The starting design is an 89-residue minibinder, modelled with its N-terminal loop, three strands and last helix against a DUF6265 domain-containing protein from unclassified Sphingobacteriales. All structures and binding effects here are computed, not measured in a laboratory.

The target sequence, which may be one domain of the protein: MKSSLLCMLLLTCAITELPAQHILTLMEGQRSPEAQPQDFAWLEGSWSAEIWDGTADEVWLPLAAEMMMGTFRFYTEGTIRFLELFTIRQEGNSVLLQVKHFNPDLTGWEDSNSSENFPLVYMEPHRAYFDGITYILRDPQTLDVYVLLNNEENDTPEEAVFHFSRR

The starting binder: MRRFSFRLVTISEEELARLSPEEKARKAGVTPEEIARLSPEQKAELAEKLADFGDGPFVRPASRDGDRVTLLIPEAAVRNYLKKLREAQ

The predicted pose of the binder on its target:
Amino acid sequence: MKSSLLCMLLLTCAITELPAQHILTLMEGQRSPEAQPQDFAWLEGSWSAEIWDGTADEVWLPLAAEMMMGTFRFYTEGTIRFLELFTIRQEGNSVLLQVKHFNPDLTGWEDSNSSENFPLVYMEPHRAYFDGITYILRDPQTLDVYVLLNNEENDTPEEAVFHFSRR
Amino acid sequence: MRRFSFRLVTISEEELARLSPEEKARKAGVTPEEIARLSPEQKAELAEKLADFGDGPFVRPASRDGDRVTLLIPEAAVRNYLKKLREAQ
């Protein structure tokens, strides 16, 4: 029996270097699937999660004017740490999730003419995979949101999850 | 795929207190090459912006666990600040 163990070790090492299973990326040359903002109307609601010894609140307004829009805040120890505004809007034959971040005084993180942009990668009923952010409505009261963050220590991407409950 | 709006950095309170200005810049995502391209005045401005690392509104705590603190690094804000710093000179 010759060297099949080495091949299996190489395969397992390669697999352990892959990104987490909840996050998808849009590969170079890949186009976003056809979609419209109403495909994400199930995000509507007021959501709260406990994470990092603090609280994250997220609100999605009802679909209107062909746009989903929402906001987010994170706070710990009685202090707002940051805010977000975000939209899901039509872009060509698909949609784009755009996010801007703010300090509590509304000083923006991104340039005034820029945003963080997350094209759609894949979707199915109650599951939306944007390039680096995934939304999963597990049941009518539970929304899981996965985000890809960089680990400073070894520059390896890691996944964070917000386990939101509808309030 | 590398669309990060922020990073989380976990560090001991003791180590946090010992960070030099360059080490703060590195942890905020500024590379040694980018630092080397800055003028002395720009380096001083960057160091001042990061002076309250872990205590200020720019780089701030997200959580604590014992003697370790997890910092929220607003990478998009750092990138934007560095861009504006270079354009102002």

The binder's Phe4 lies against target residues 148 to 150, while its Phe6 sits among the target's Trp52, Phe82, Trp109 and Leu149. Its last helix also covers target Trp109, and salt bridges reach target Asp111, Asp131 and Glu152. Each variant mutates the binder and is compared with the parent sequence, meaning the best design so far.

The first variant combines Met1Gln and Leu72Gln. Met1 rests on target Thr25 and Leu148, and Leu72, in the third strand, on target Phe82 and Trp109. The modelled interface deteriorates. The binder shifts, with Gln1 hydrogen bonding to the backbone of target Asn117 and Gln72 meeting target Trp52. Polar amides may be poor substitutes for these greasy side chains.

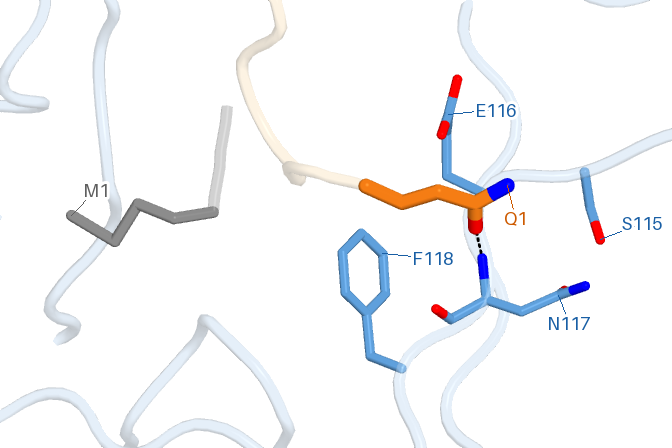
Met1Gln near target Glu116 and Asn117, with the old binder overlaid on the new pose; the old side chain is gray, the new one orange and target residues blue. Throughout, dashed lines are the polar contacts of just the one model drawn; a bond that most other predictions lack is treated as absent in the text.

Arg3Asn and Phe4Trp both alter the N-terminal loop. Arg3 forms a salt bridge with target Asp131, and Phe4 touches target Leu148, Leu149, Asn150 and Pro157. Predicted binding is essentially unchanged. Asn3 loses the salt bridge, while Trp4 gives up target Pro157 but hydrogen bonds to the backbone of target Leu148. Gains and losses may cancel, and the parent sequence stays.

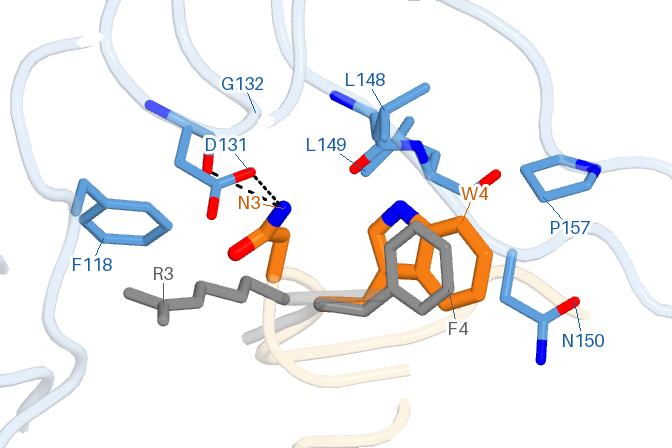
Arg3Asn and Phe4Trp with target Asp131, Leu148 and Pro157.

Phe4Ile revisits that loop, alongside Ser63Asp in the second strand, where serine touches target Asp53. This variant comes out behind in the prediction. The pose moves, Ile4 misses target Pro157, and Asp63 has no lasting contact. The smaller side chain at position 4 could be responsible, as could repulsion between the two aspartates.

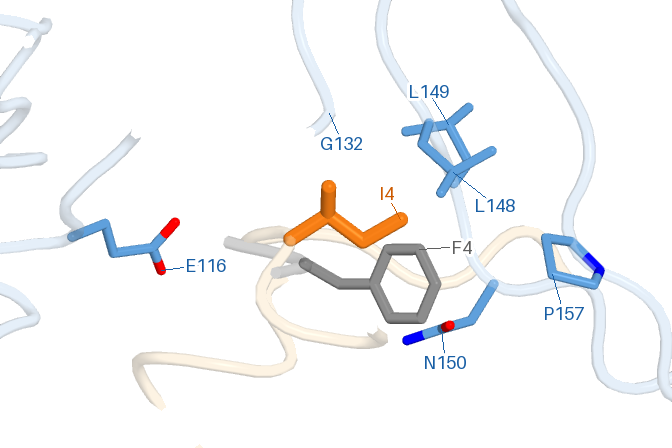
Phe4Ile beside target Leu148, Leu149, Asn150 and Pro157.

Next come Leu8Ala and Asn80Gly. Leu8, in the first strand, leans on target Trp52, while Asn80, in the last helix, hydrogen bonds to the backbone of target Trp109. The modelled interaction gets much weaker, and the binder cannot be placed reliably. Both mutations strip away contacting atoms, and glycine may also loosen the helix.

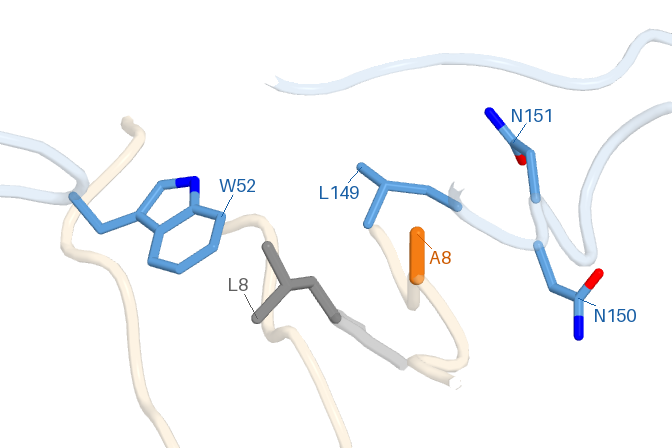
Leu8Ala with target Trp52, Leu149 and Asn150.

Another variant pairs Leu8Ala with Arg3Lys, at the arginine that reaches target Asn117, Phe118 and Asp131. The pair is predicted to impair binding, again without a trustworthy pose. Suspicion falls on the shared loss of leucine, although lysine, despite its charge, cannot reproduce all of arginine's hydrogen bonds.

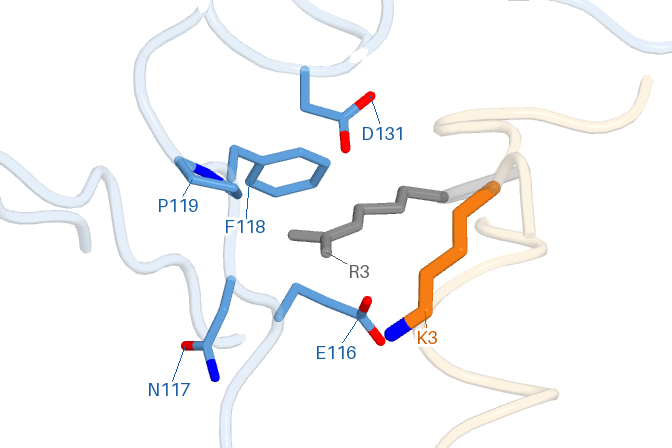
Arg3Lys near target Asn117, Phe118 and Asp131.

Arg3Thr changes the same arginine, while Phe6Asp replaces the first-strand ring lying among target Trp52, Phe82, Trp109 and Leu149. The modelled interface deteriorates sharply. No dependable pose emerges, but burying a carboxylate among those hydrophobic residues would probably be costly.

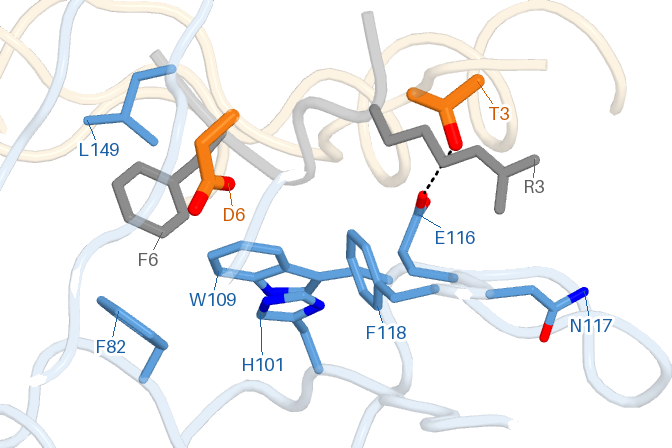
Arg3Thr and Phe6Asp with target Phe82, Trp109, Phe118 and Leu149.

Pro74Ala, in the third strand, and Ala77Gln, in the last helix, change two residues that touch target Trp109. Together they are predicted to improve binding, and both enter the parent sequence. The new residues still touch the tryptophan, and binder Ala62 and Arg64 gain hydrogen bonds from their backbones to target Asp53. Removing proline may let the strands settle differently, though the glutamine's contribution cannot be separated.

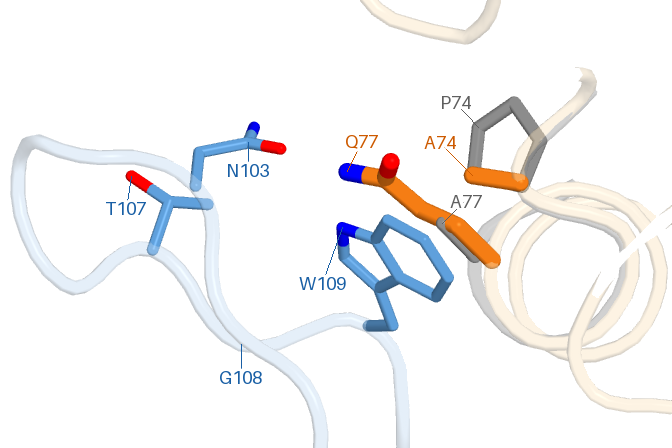
Pro74Ala and Ala77Gln around target Asn103 and Trp109.

Arg60Val comes with Thr70Ser. Arg60, in the second strand, hydrogen bonds to target Asn103 and the backbone of target Arg81, whereas Thr70 has no regular partner. The prediction comes out about level, so neither is kept. Val60 nestles against target Phe74, Arg81 and Phe82, and Ser70 stays out of contact. Hydrophobic packing may make up for the lost hydrogen bonds.

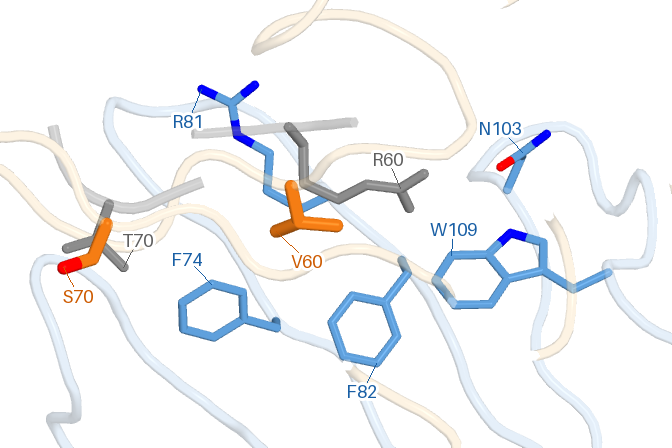
Arg60Val and Thr70Ser with target Phe74, Arg81, Phe82 and Asn103.

Phe6Leu and Pro61Leu follow. In the current parent sequence, Phe6 touches target Phe82, Trp109 and Leu149, and Pro61 rests on target Arg81. The modelled interaction gets weaker. Leu6 no longer reaches target Phe82, and Leu61 only grazes the target, so poorer packing at either site could explain the result.

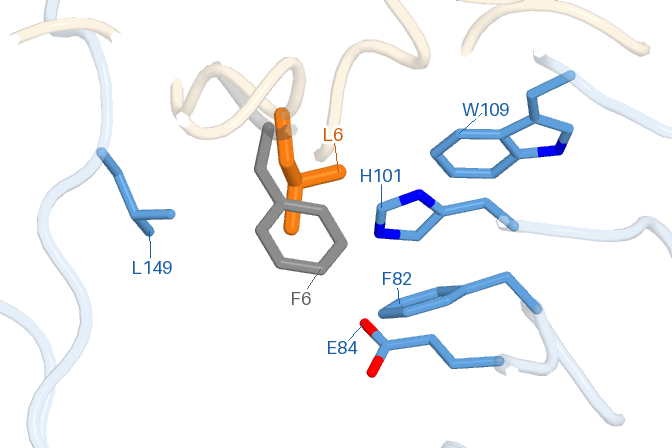
Phe6Leu among target Phe82, Trp109 and Leu149.

Phe6Tyr alters the same ring, this time with Glu75Leu in the last helix, where glutamate hydrogen bonds to target Asn150. The variant comes out ahead in the prediction and becomes the parent sequence. Tyr6 keeps the ring's contacts and adds target Trp52. Leu75 merely brushes target Asn150, which now hydrogen bonds to binder Arg7. Fuller aromatic packing or this exchange of partners may account for the gain.

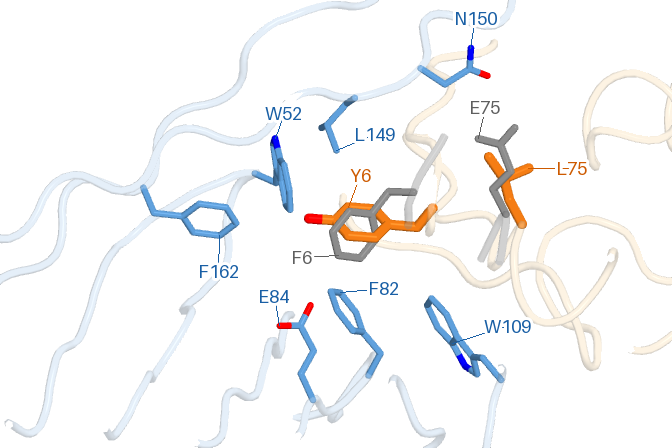
Phe6Tyr and Glu75Leu with target Trp52, Phe82, Trp109 and Asn150.

Tyr6Met then takes the ring out of that hydrophobic cluster, accompanied by Lys43Arg at a fourth-helix position with no stable target contact. The modelled interface improves, and both mutations carry forward. Met6 touches target Phe82 and Trp109, Arg43 remains unengaged, and binder Leu8 gains contact with target Leu149 and a backbone hydrogen bond with target Asn150. Flexible methionine may let the first strand fit more closely while still reaching the phenylalanine that leucine misses. An indirect effect of Arg43 remains possible.

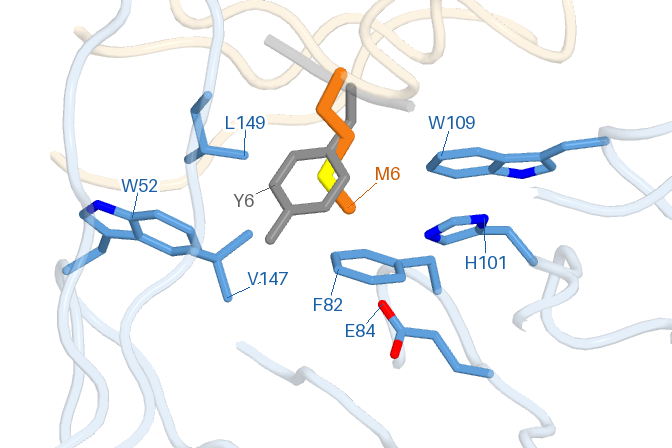
Tyr6Met among target Trp52, Phe82, Trp109 and Leu149.

Phe4Lys is paired with Thr10Asn. Phe4 still covers target residues 148 to 150 and Pro157, while Thr10 just skims target Glu153. These mutations are predicted to impair binding. Lys4 gains a backbone hydrogen bond to target Glu116 but retains only Asn150 among its old partners, and Asn10 makes no consistent contact. Lost hydrophobic packing at position 4 seems the likelier cause.

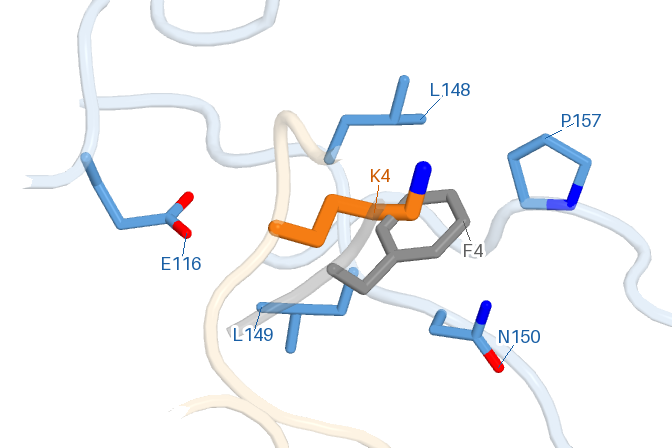
Phe4Lys near target Glu116, Leu148, Asn150 and Pro157.

Arg64Tyr and Arg68Met change the second and third strands. Arg64 hydrogen bonds through its backbone to target Asp53, and Arg68 forms a salt bridge with target Glu153. The variant comes out far behind in the prediction, with its placement uncertain. Removing two positive charges beside acidic target loops plausibly costs electrostatic attraction.

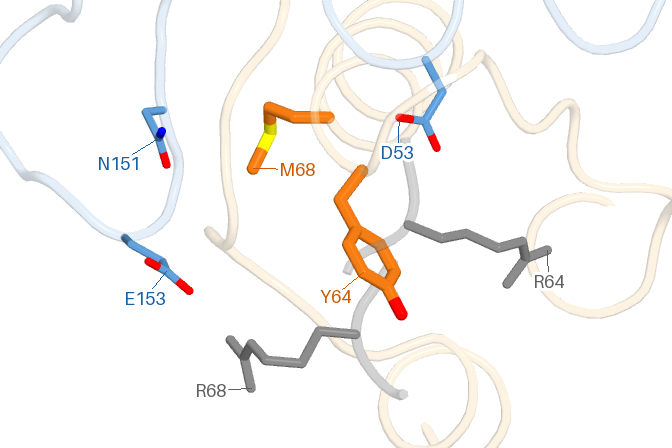
Arg64Tyr and Arg68Met overlaid on the parent's pose, near target Asp53 and Glu153.

Leu72Tyr and Ala74Arg both lie in the third strand, where Leu72 now touches target Trp52 and Phe74, and binder Ala74 touches target Trp109. The modelled interaction becomes much weaker. Tyr72 moves to target Phe82, while Arg74 keeps the tryptophan contact and hydrogen bonds to target Arg81 and Asn103. Elsewhere, binder Asp55 loses its salt bridge to target Arg81. The larger residues may disturb the fit, but the contacts alone do not explain so large a drop.

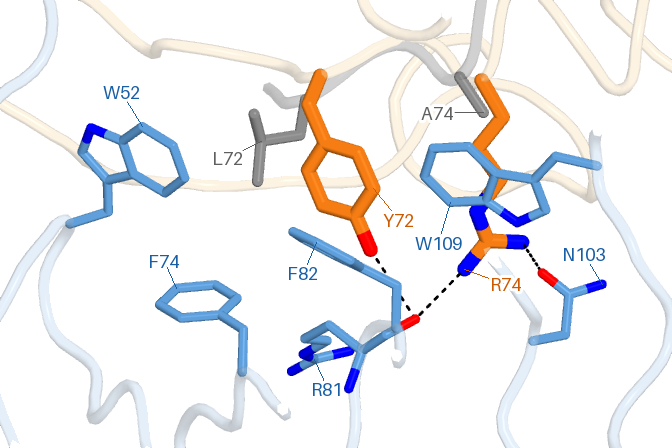
Leu72Tyr and Ala74Arg with target Trp52, Arg81, Phe82 and Trp109.

Val9Lys and Thr10His change neighbours in the first strand. Val9 rests against target Glu152, and Thr10 lightly meets target Glu153. The pair is predicted to impair binding severely, despite placing lysine near acidic residues. No reliable pose shows why, though losing two beta-branched residues, which favor strands, may unsettle this segment.

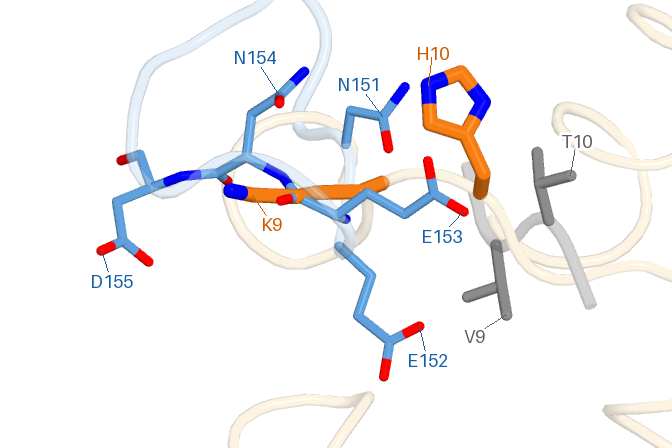
Val9Lys and Thr10His overlaid on the parent's pose, beside target Glu152 and Glu153.

Arg60Asn and Arg64Met replace two second-strand arginines. Arg60 now contacts target Arg81 and Trp109, and Arg64 has its backbone bond to target Asp53. The modelled interface deteriorates greatly, leaving the binder's position unresolved. Since the variant with Val60 holds level, arginine seems dispensable there. Asparagine may pack less well than valine, or losing Arg64 may matter more.

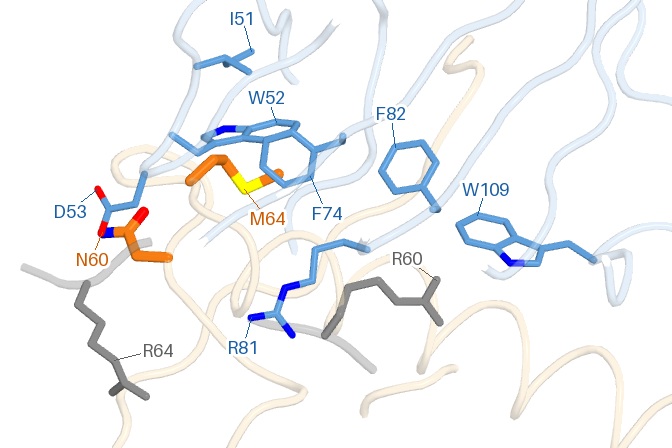
Arg60Asn and Arg64Met overlaid on the parent's pose, with target Asp53, Arg81 and Trp109.

The best design overall carries Phe6Met, Lys43Arg, Pro74Ala, Glu75Leu and Ala77Gln. It comes out far ahead of the start in the prediction, with a confidently modelled interface.

Its sequence: MRRFSMRLVTISEEELARLSPEEKARKAGVTPEEIARLSPEQRAELAEKLADFGDGPFVRPASRDGDRVTLLIALAQVRNYLKKLREAQ

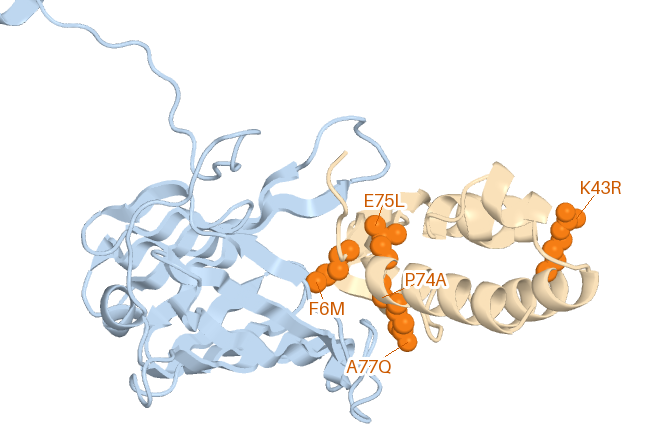
The final complex, with the target pale blue, the binder pale orange and side chains that differ from the start as orange spheres.

Against this target, the predictions favor hydrophobic anchors supported by backbone pairing, although paired mutations make each position's role an inference. Binder position 4 suits an aromatic side chain against target Leu148 and Leu149. Position 6 suits an uncharged, largely hydrophobic one that reaches both target Phe82 and Trp109, with methionine in the best design. Binder Leu8 pairs its backbone with target Asn150 and Glu152, and binder Ala62 does the same with target Asp53.

Around these, the predictions favor keeping the binder's Val9, Thr10 and Leu72, its Ala74, Gln77 and Asn80 against target Trp109, and its Arg64 and Arg68 near the acidic loops. They argue against charges at positions 4 and 6, trimming Leu8, and enlarging positions 72 and 74 together, even when that brings new hydrogen bonds.